Antibody Fv variants against Actinomycetes thioredoxin

Target, thioredoxin from Actinomycetes: MAPKPVDALTETAFPDRVLAAETPVLIQFWAPWCAPCRMMTPIVEQIAEEQKGHLDVVKVNVDDEPALAIQHGVSSIPAFIVYADGERKEQWVGASPKPVLERTLAAYLR

Starting design, with heavy (H:) and light (L:) chains each numbered sequentially: VH: QVQLVQSGAEVKKPGASVKVSCKAFGYGLTSNLVHWVRQAPGQGLEWVGWIHLGFGITRYAQKFQGRVTMTRDTSISTAYMELSRLRSDDTAVYYCARPHRVRGRYEESWGQGTMVTVSS VL: DIQMTQSPSSVSASVGDRVTIACQASQYISDHVNWYQQRPGKAPQLLIYKATILRSGVPSRFSGSGSGTDFTLTINSLQPEDFATYYCQQTLLRPRTFGGGTKLEIK

Backbone model:
């Protein structure tokens, strides 16, 4: 089965979806005009499906949610942030193959 | 192990305010969140709100907006919930709950509950 | 607000029985559901989070299933300590609404 699309995150939902989450949350900052971001879409969707229940994955369209991008110091995309226990744990920039992304996420995967 | 100890039972008149405390003890406290949940006698559970201990960000159920204030004092590992303009239907046991993690797995610790009785 | 409709409100059952408790969300909530057990006079205790994941130390006779809007808690082979009240809770958005509860009583 093809993985489901990752939910879009808004500034309004950020505290409930990210700060109050029961599991770690991976956030992808992206935009439709960003080809490397679009290349990451199926990778991120695969990880979301494989880690269902253990890692939540959401995405932020920086054109729709510029305040979230500014608040997190996002100046280049794709950018990635991991939150756990209501705290920012990791932040990085750039597309990568799935195994590289998984190694970066290793502390948060099952 | 994480243990939450709440302040003692309170009896209040309608129109008064009550402030319930929730102090955390133990090693391995990883979460910055405290939830508050109440239960009227013989009734189900009702979520009141949460506070983020680091940032002080709060989220309340709409029915309590304007009457509830959640605060914290991180120097003594204590969260507070204050409910004002009390009514008889605010009579309930008030619980605090704190999520945390043990070896990467989600856990919740709950306080023993604080009975608040509102009567004239 | 997301409503959680829990059924049945009570169940009479015997030790050894299988019991299923249902919870329906008023809108899509993916797997953002917790299940709690509450014994009389005690605080609730987490059984299951993210719809299906057992909290550490919860016996394997408990299981959770569902995604989207329809969720179930199943208790296989009831034990005497399982007679309590059970609540579902949605955890996607505030208010983090509880179901009305299911009281499980000995027949």
């Amino acid at each position: 089965m093809a993985p489901k699309p990752v939910d879009a995150l808004t500034e309004t939902a950020f505290p409930d979806r990210v700060l109050a989450a029961e599991t770690p949350v991976l956030i992808q900052f992206w935009a439709p005009w960003c080809a490397p971001c679009r290349m990451m879409t199926p990778i991120v969707e695969q990880i979301a499906e494989e880690q269902k229940g253990h890692l939540d994955v959401v995405k932020v369209n920086v054109d729709d949610e510029p305040a979230l991008a500014i608040q997190h110091g996002v100046s280049s995309i794709p950018a990635f942030i991991v939150y756990a226990d209501g705290e920012r744990k990791e932040q990085w920039v750039g597309a990568s193959p799935k195994p590289v992304l998984e190694r970066t996420l290793a502390a948060y995967l099952r | 192990q994480v243990q939450l100890v709440q302040s003692g039972a309170e009896v209040k008149k309608p129109g008064a305010s009550v402030k319930v405390s929730c102090k955390a003890f133990g090693y391995g406290l990883t979460s910055n969140l405290v939830h508050w949940v109440r239960q009227a006698p013989g009734q189900g559970l009702e979520w009141v709100g949460w506070i983020h201990l680091g940032f002080g960000i709060t989220r309340y159920a709409q029915k309590f907006q304007g009457r509830v204030t959640m605060t914290r004092d991180t120097s003594i590992s204590t969260a507070y919930m204050e409910l004002s303009r009390l009514r008889s239907d605010d009579t309930a046991v008030y619980y605090c709950a704190r999520p945390h993690r043990v070896r990467g797995r989600y856990e919740e610790s709950w306080g023993q509950g604080t009975m608040v009785t509102v009567s004239s | 607000d997301i409503q959680m409709t829990q059924s049945p409100s009570s169940v009479s059952a015997s030790v050894g029985d299988r019991v299923t408790i249902a919870c329906q969300a008023s809108q899509y909530i993916s797997d953002h559901v917790n299940w709690y057990q509450q014994r009389p006079g005690k605080a609730p205790q987490l059984l299951i989070y993210k719809a299906t994941i057992l909290r550490s130390g919860v016996p394997s006779r408990f299981s959770g299933s569902g995604s989207g809007t329809d969720f179930t808690l199943t208790i296989n082979s009831l034990q005497p300590e399982d007679f309590a009240t059970y609540y579902c809770q949605q955890t996607l958005l505030r208010p983090r609404t509880f179901g009305g509860g299911t009281k499980l009583e000995i027949k």

All structures and effects on binding here are computed predictions, presumably reasonable but not measured.

1. With F to Y at position H:55 and D to N at position L:31, the predicted strength of binding grows. In CDR-H2, H:F55 only grazes target G86 (target residues carry no prefix), whereas H:Y55 rests against L19. In CDR-L1, L:D31 sits near the similarly negative D56, while neutral L:N31 lightly contacts K52 and G53. Better hydrophobic contact and relief of charge repulsion may both contribute. This variant becomes the working design.

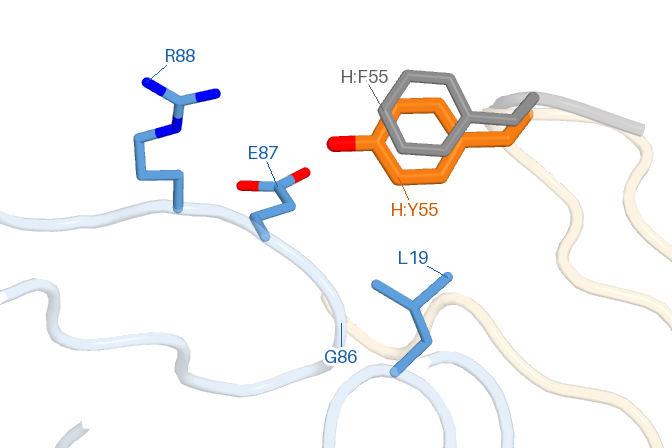
F to Y at position H:55, with the old side chain gray, the new one orange and target L19, G86, E87 and R88 blue. Here and below, any dashes link polar atoms that lie close in one sampled model; a bond that most other predictions lack is treated as absent in the text.

2. Going by the prediction, P to R at position H:99 with Y to R at position H:106 is a non-event for binding. In CDR-H3, H:P99 has no lasting contact and H:Y106 leans on E22. Both arginines form salt bridges with E22 and hydrogen bonds to the target backbone, and H:R99 also pairs with D85. The pose shifts, adding CDR-H2 contacts with P15, D16 and Y83 but costing the light chain its packing against G53 and its salt bridge to D56. Gains and losses may cancel, and neither mutation is kept.

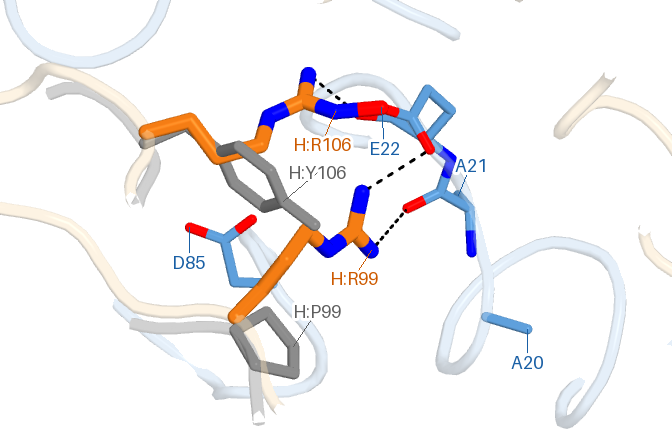
P to R at position H:99 and Y to R at position H:106 near target A20, A21, E22 and D85, with the old binder laid onto the new pose.

3. Bottom line on K to E at position L:50 with R to N at position L:96: poorer predicted binding. L:K50 in CDR-L2 contacts T23 and G53 and forms a salt bridge with D56. L:R96 in CDR-L3 pairs with E22 and hydrogen-bonds to the A20 backbone. Neither replacement holds on to the target, and the pose changes. Removing positive charges that face acidic residues is a plausible cause, though this variant cannot apportion the loss. The working design stays as it is.

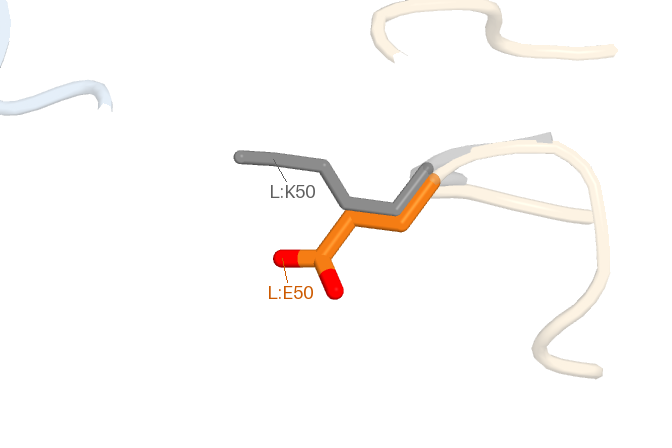
K to E at position L:50, with the old binder laid onto the new pose and no target residue near enough to draw.

4. L to H at position L:92 appears, in the model, to impair binding severely. L:L92 in CDR-L3 lies against R17 on a target helix, and histidine only brushes that residue. Leucine may suit the aliphatic stretch of the arginine side chain better, but this small change in contact does not fully explain so large a loss. Leucine stays.

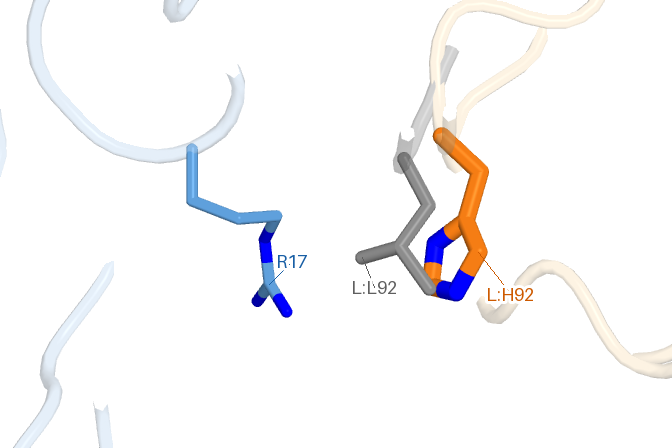
L to H at position L:92, beside target R17.

5. Next to the working design, the variant with N to H at position H:32 and H to Y at position H:52 is predicted to bind far worse. H:N32 in CDR-H1 hydrogen-bonds to E87 and the D85 backbone, while H:H52 in CDR-H2 touches L19 and hydrogen-bonds to the G86 backbone. The variant cannot be placed reliably on the target, so its contacts are unknown. Both replacements are larger and may disrupt the geometry of these bonds. Neither is kept.

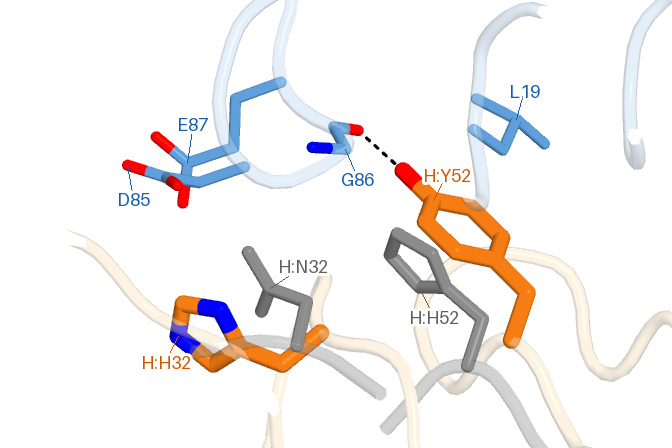
N to H at position H:32 and H to Y at position H:52, with target L19, D85, G86 and E87.

6. With I to P at position L:53 and L to T at position L:93, the modelled strength of binding persists. Proline in CDR-L2 covers G53 and H54 just as isoleucine does. In CDR-L3, threonine gives up the contact that L:L93 makes with R17, which suggests that this contact is dispensable. The working design is unchanged.

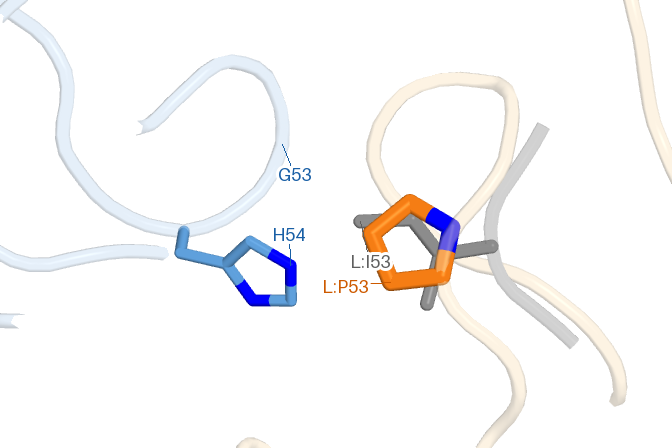
I to P at position L:53, beside target G53 and H54.

7. As modelled, Y to W at position H:55 is a loss for binding. Tryptophan keeps the tyrosine's contact with L19 and also reaches Q71, while H:R101 gains packing against D85. These added contacts do not explain the loss. The bulkier indole may fit less comfortably than a single ring, and tyrosine is retained.

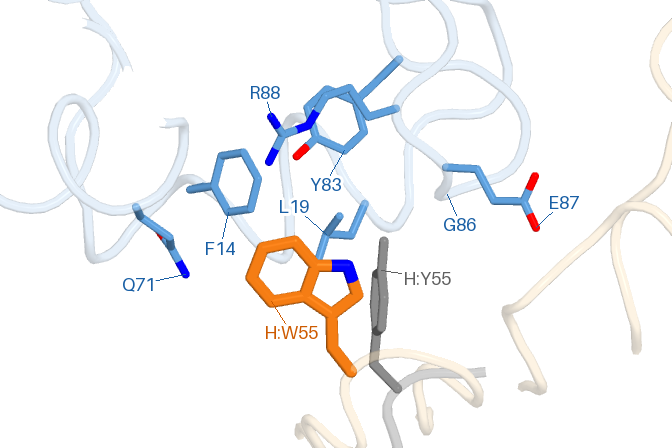
Y to W at position H:55, among target residues including F14, L19, Q71 and Y83.

8. Bottom line on L to Y at position L:92: predicted binding essentially unaffected. Tyrosine lies along R17 as leucine does and adds a hydrogen bond to it, and neighbouring L:L93 picks up A13. Taken with the histidine variant, this suggests that close contact with R17 is what matters, and that either an aliphatic or an aromatic side chain can supply it. The working design keeps leucine.

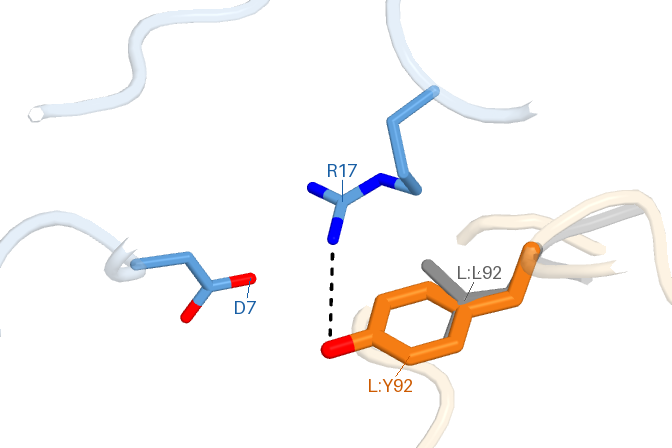
L to Y at position L:92, with target D7 and R17.

9. I to H at position H:57 with N to D at position L:31 is predicted to impair binding greatly. Beforehand, H:I57 in CDR-H2 only skims L19, and L:N31 lightly contacts K52 and G53. The variant yields no trustworthy pose. Aspartate presumably restores the repulsion with D56, but the starting design forms an interface despite that charge, so the histidine or the combination may also be responsible. Both mutations are dropped.

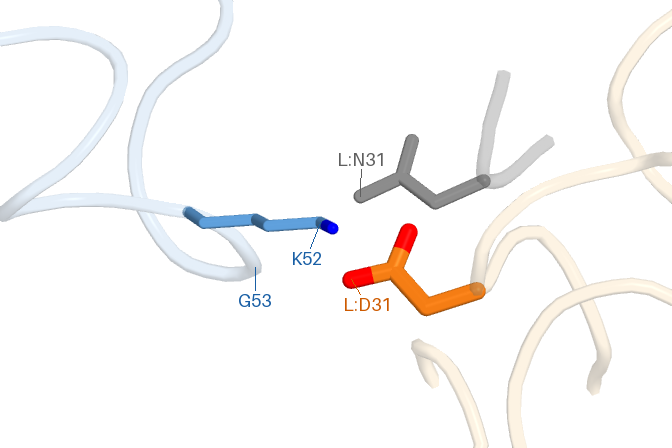
N to D at position L:31, with target K52 and G53.

10. Next to the working design, the variant with Y to L at position H:106 is expected to bind better. Both side chains sit against E22. Elsewhere, H:R101 gains packing against D85 and L:T91 loses its hydrogen bond to E22. The smaller leucine may let CDR-H3 settle more easily, although the contacts give no clear reason for the gain. The mutation joins the working design.

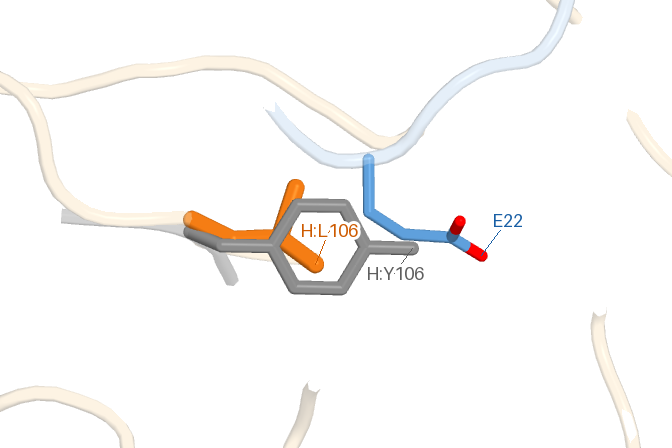
Y to L at position H:106, beside target E22.

11. For the variant with G to K at position H:54, the computed strength of binding grows. Glycine in CDR-H2 makes no persistent contact, whereas lysine extends along E87 on a target strand and forms a salt bridge with it. This charge pairing probably accounts for the gain, even though H:R101 loses its packing against D85 and H:E108 now sits near the like-charged E22. Lysine is carried forward.

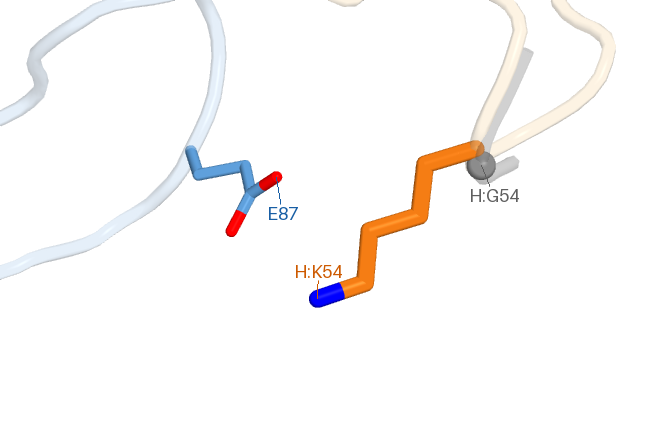
G to K at position H:54, beside target E87.

12. Going by the prediction, L to M at position H:33 with R to S at position L:94 is a gain for binding. Methionine in CDR-H1 covers A20 as leucine does. In CDR-L3, L:R94 rests against D16 without forming a salt bridge, while serine hydrogen-bonds to it through both backbone and side chain. H:W50 also gains packing against D16. A small polar residue may allow a closer fit to this helix, but neither mutation is tested alone. Both enter the working design.

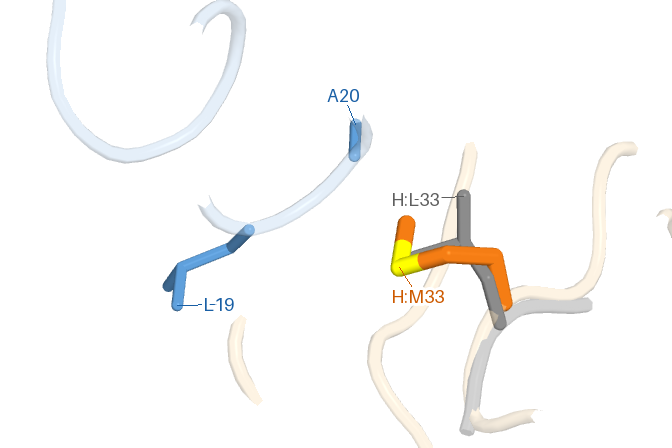
L to M at position H:33, with target L19 and A20.

13. Bottom line on R to G at position H:103: no real change in predicted binding. This CDR-H3 position has only a glancing contact with R110, the target's last residue, whether it holds arginine or glycine. The side chain seems to contribute little, and the mutation is not adopted.

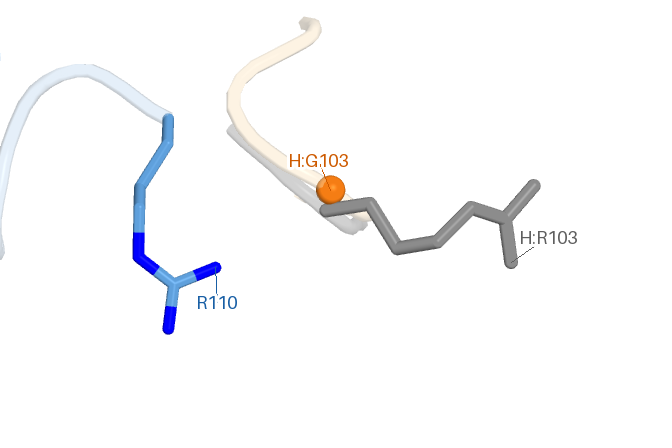
R to G at position H:103, with target R110.

14. R to N at position L:96, now on its own, appears to have little effect on modelled binding. The salt bridge to E22 and the hydrogen bond to the A20 backbone disappear, but L:N34 gains a hydrogen bond to E22 and may compensate. This points to the charge reversal at L:50, alone or in combination, as the likelier problem in variant 3, although the working design has changed since then. Arginine stays.

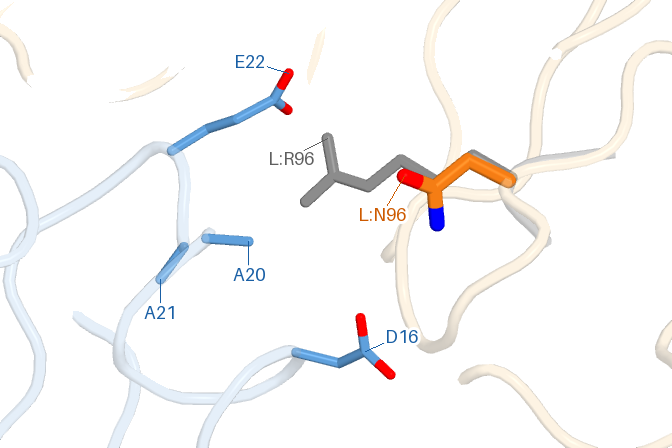
R to N at position L:96, with target D16, A20, A21 and E22.

15. Next to the working design, the variant with S to A at position H:31 is predicted to bind about equally well. Serine in CDR-H1 only just reaches D85, and alanine has no stable contact, so the hydroxyl seems to matter little. The working design keeps serine.

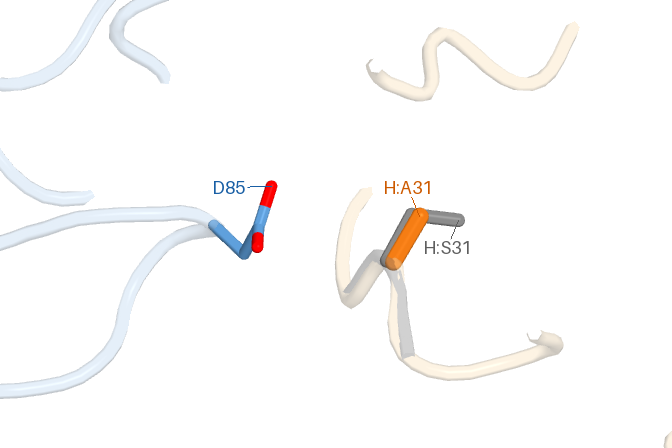
S to A at position H:31, with target D85.

16. For the variant with I to L at position L:53, the expected strength of binding persists. Isoleucine here contacts G53, and leucine reaches H54 as well. Together with the proline in variant 6, this suggests that the target loop accepts various nonpolar shapes. Isoleucine is retained.

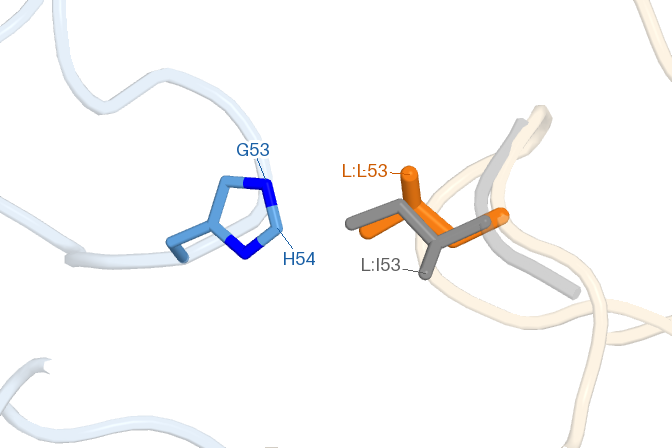
I to L at position L:53, beside target G53 and H54.

The best design overall is variant 12, which has a confidently modelled interface and is predicted to bind far better than the start. It carries H:M33, H:K54, H:Y55, H:L106, L:N31 and L:S94.

Final design: VH: QVQLVQSGAEVKKPGASVKVSCKAFGYGLTSNMVHWVRQAPGQGLEWVGWIHLKYGITRYAQKFQGRVTMTRDTSISTAYMELSRLRSDDTAVYYCARPHRVRGRLEESWGQGTMVTVSS VL: DIQMTQSPSSVSASVGDRVTIACQASQYISNHVNWYQQRPGKAPQLLIYKATILRSGVPSRFSGSGSGTDFTLTINSLQPEDFATYYCQQTLLSPRTFGGGTKLEIK

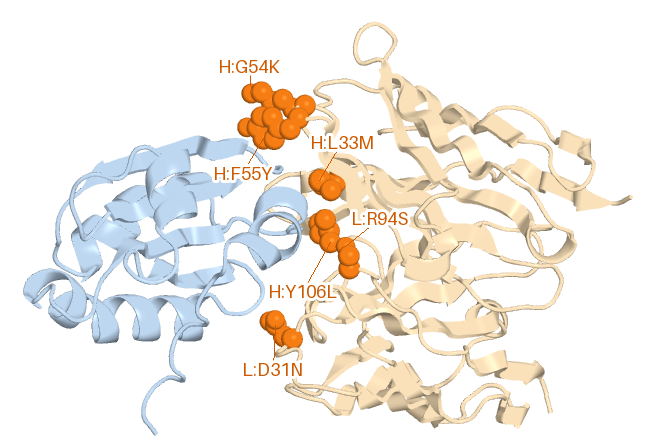
The whole final complex, with the target pale blue, the binder pale orange and side chains that differ from the start as orange spheres.

Against this target, the predictions favor positive or neutral polar side chains facing the acidic residues. Lysine at H:54, opposite E87, is the clearest case. H:R101 pairs with D85 and L:K50 with D56, while H:N32 and H:H52 supply hydrogen bonds along D85 to E87. More salt bridges are not always better: around E22, adding arginines or removing L:R96 leaves predicted binding about the same.

Along the helix from P15 to A20, the predictions favor close hydrophobic or aromatic contact, with H:W50 over P15, D16 and A20, H:Y55 on L19, and leucine or tyrosine at L:92 against R17. H:M33 on A20 and the small hydrogen-bonding L:S94 at D16 are favored as a pair. Next to E22, leucine is preferred to tyrosine at H:106. Positions H:31, H:103, L:53 and L:93 tolerate the mutations tried.

The predictions argue against histidine at L:92 and tryptophan at H:55. Less certainly, because the evidence comes from paired mutations, they also disfavor acidic residues near D56 at L:31 or L:50, larger side chains at H:32 and H:52, and histidine at H:57.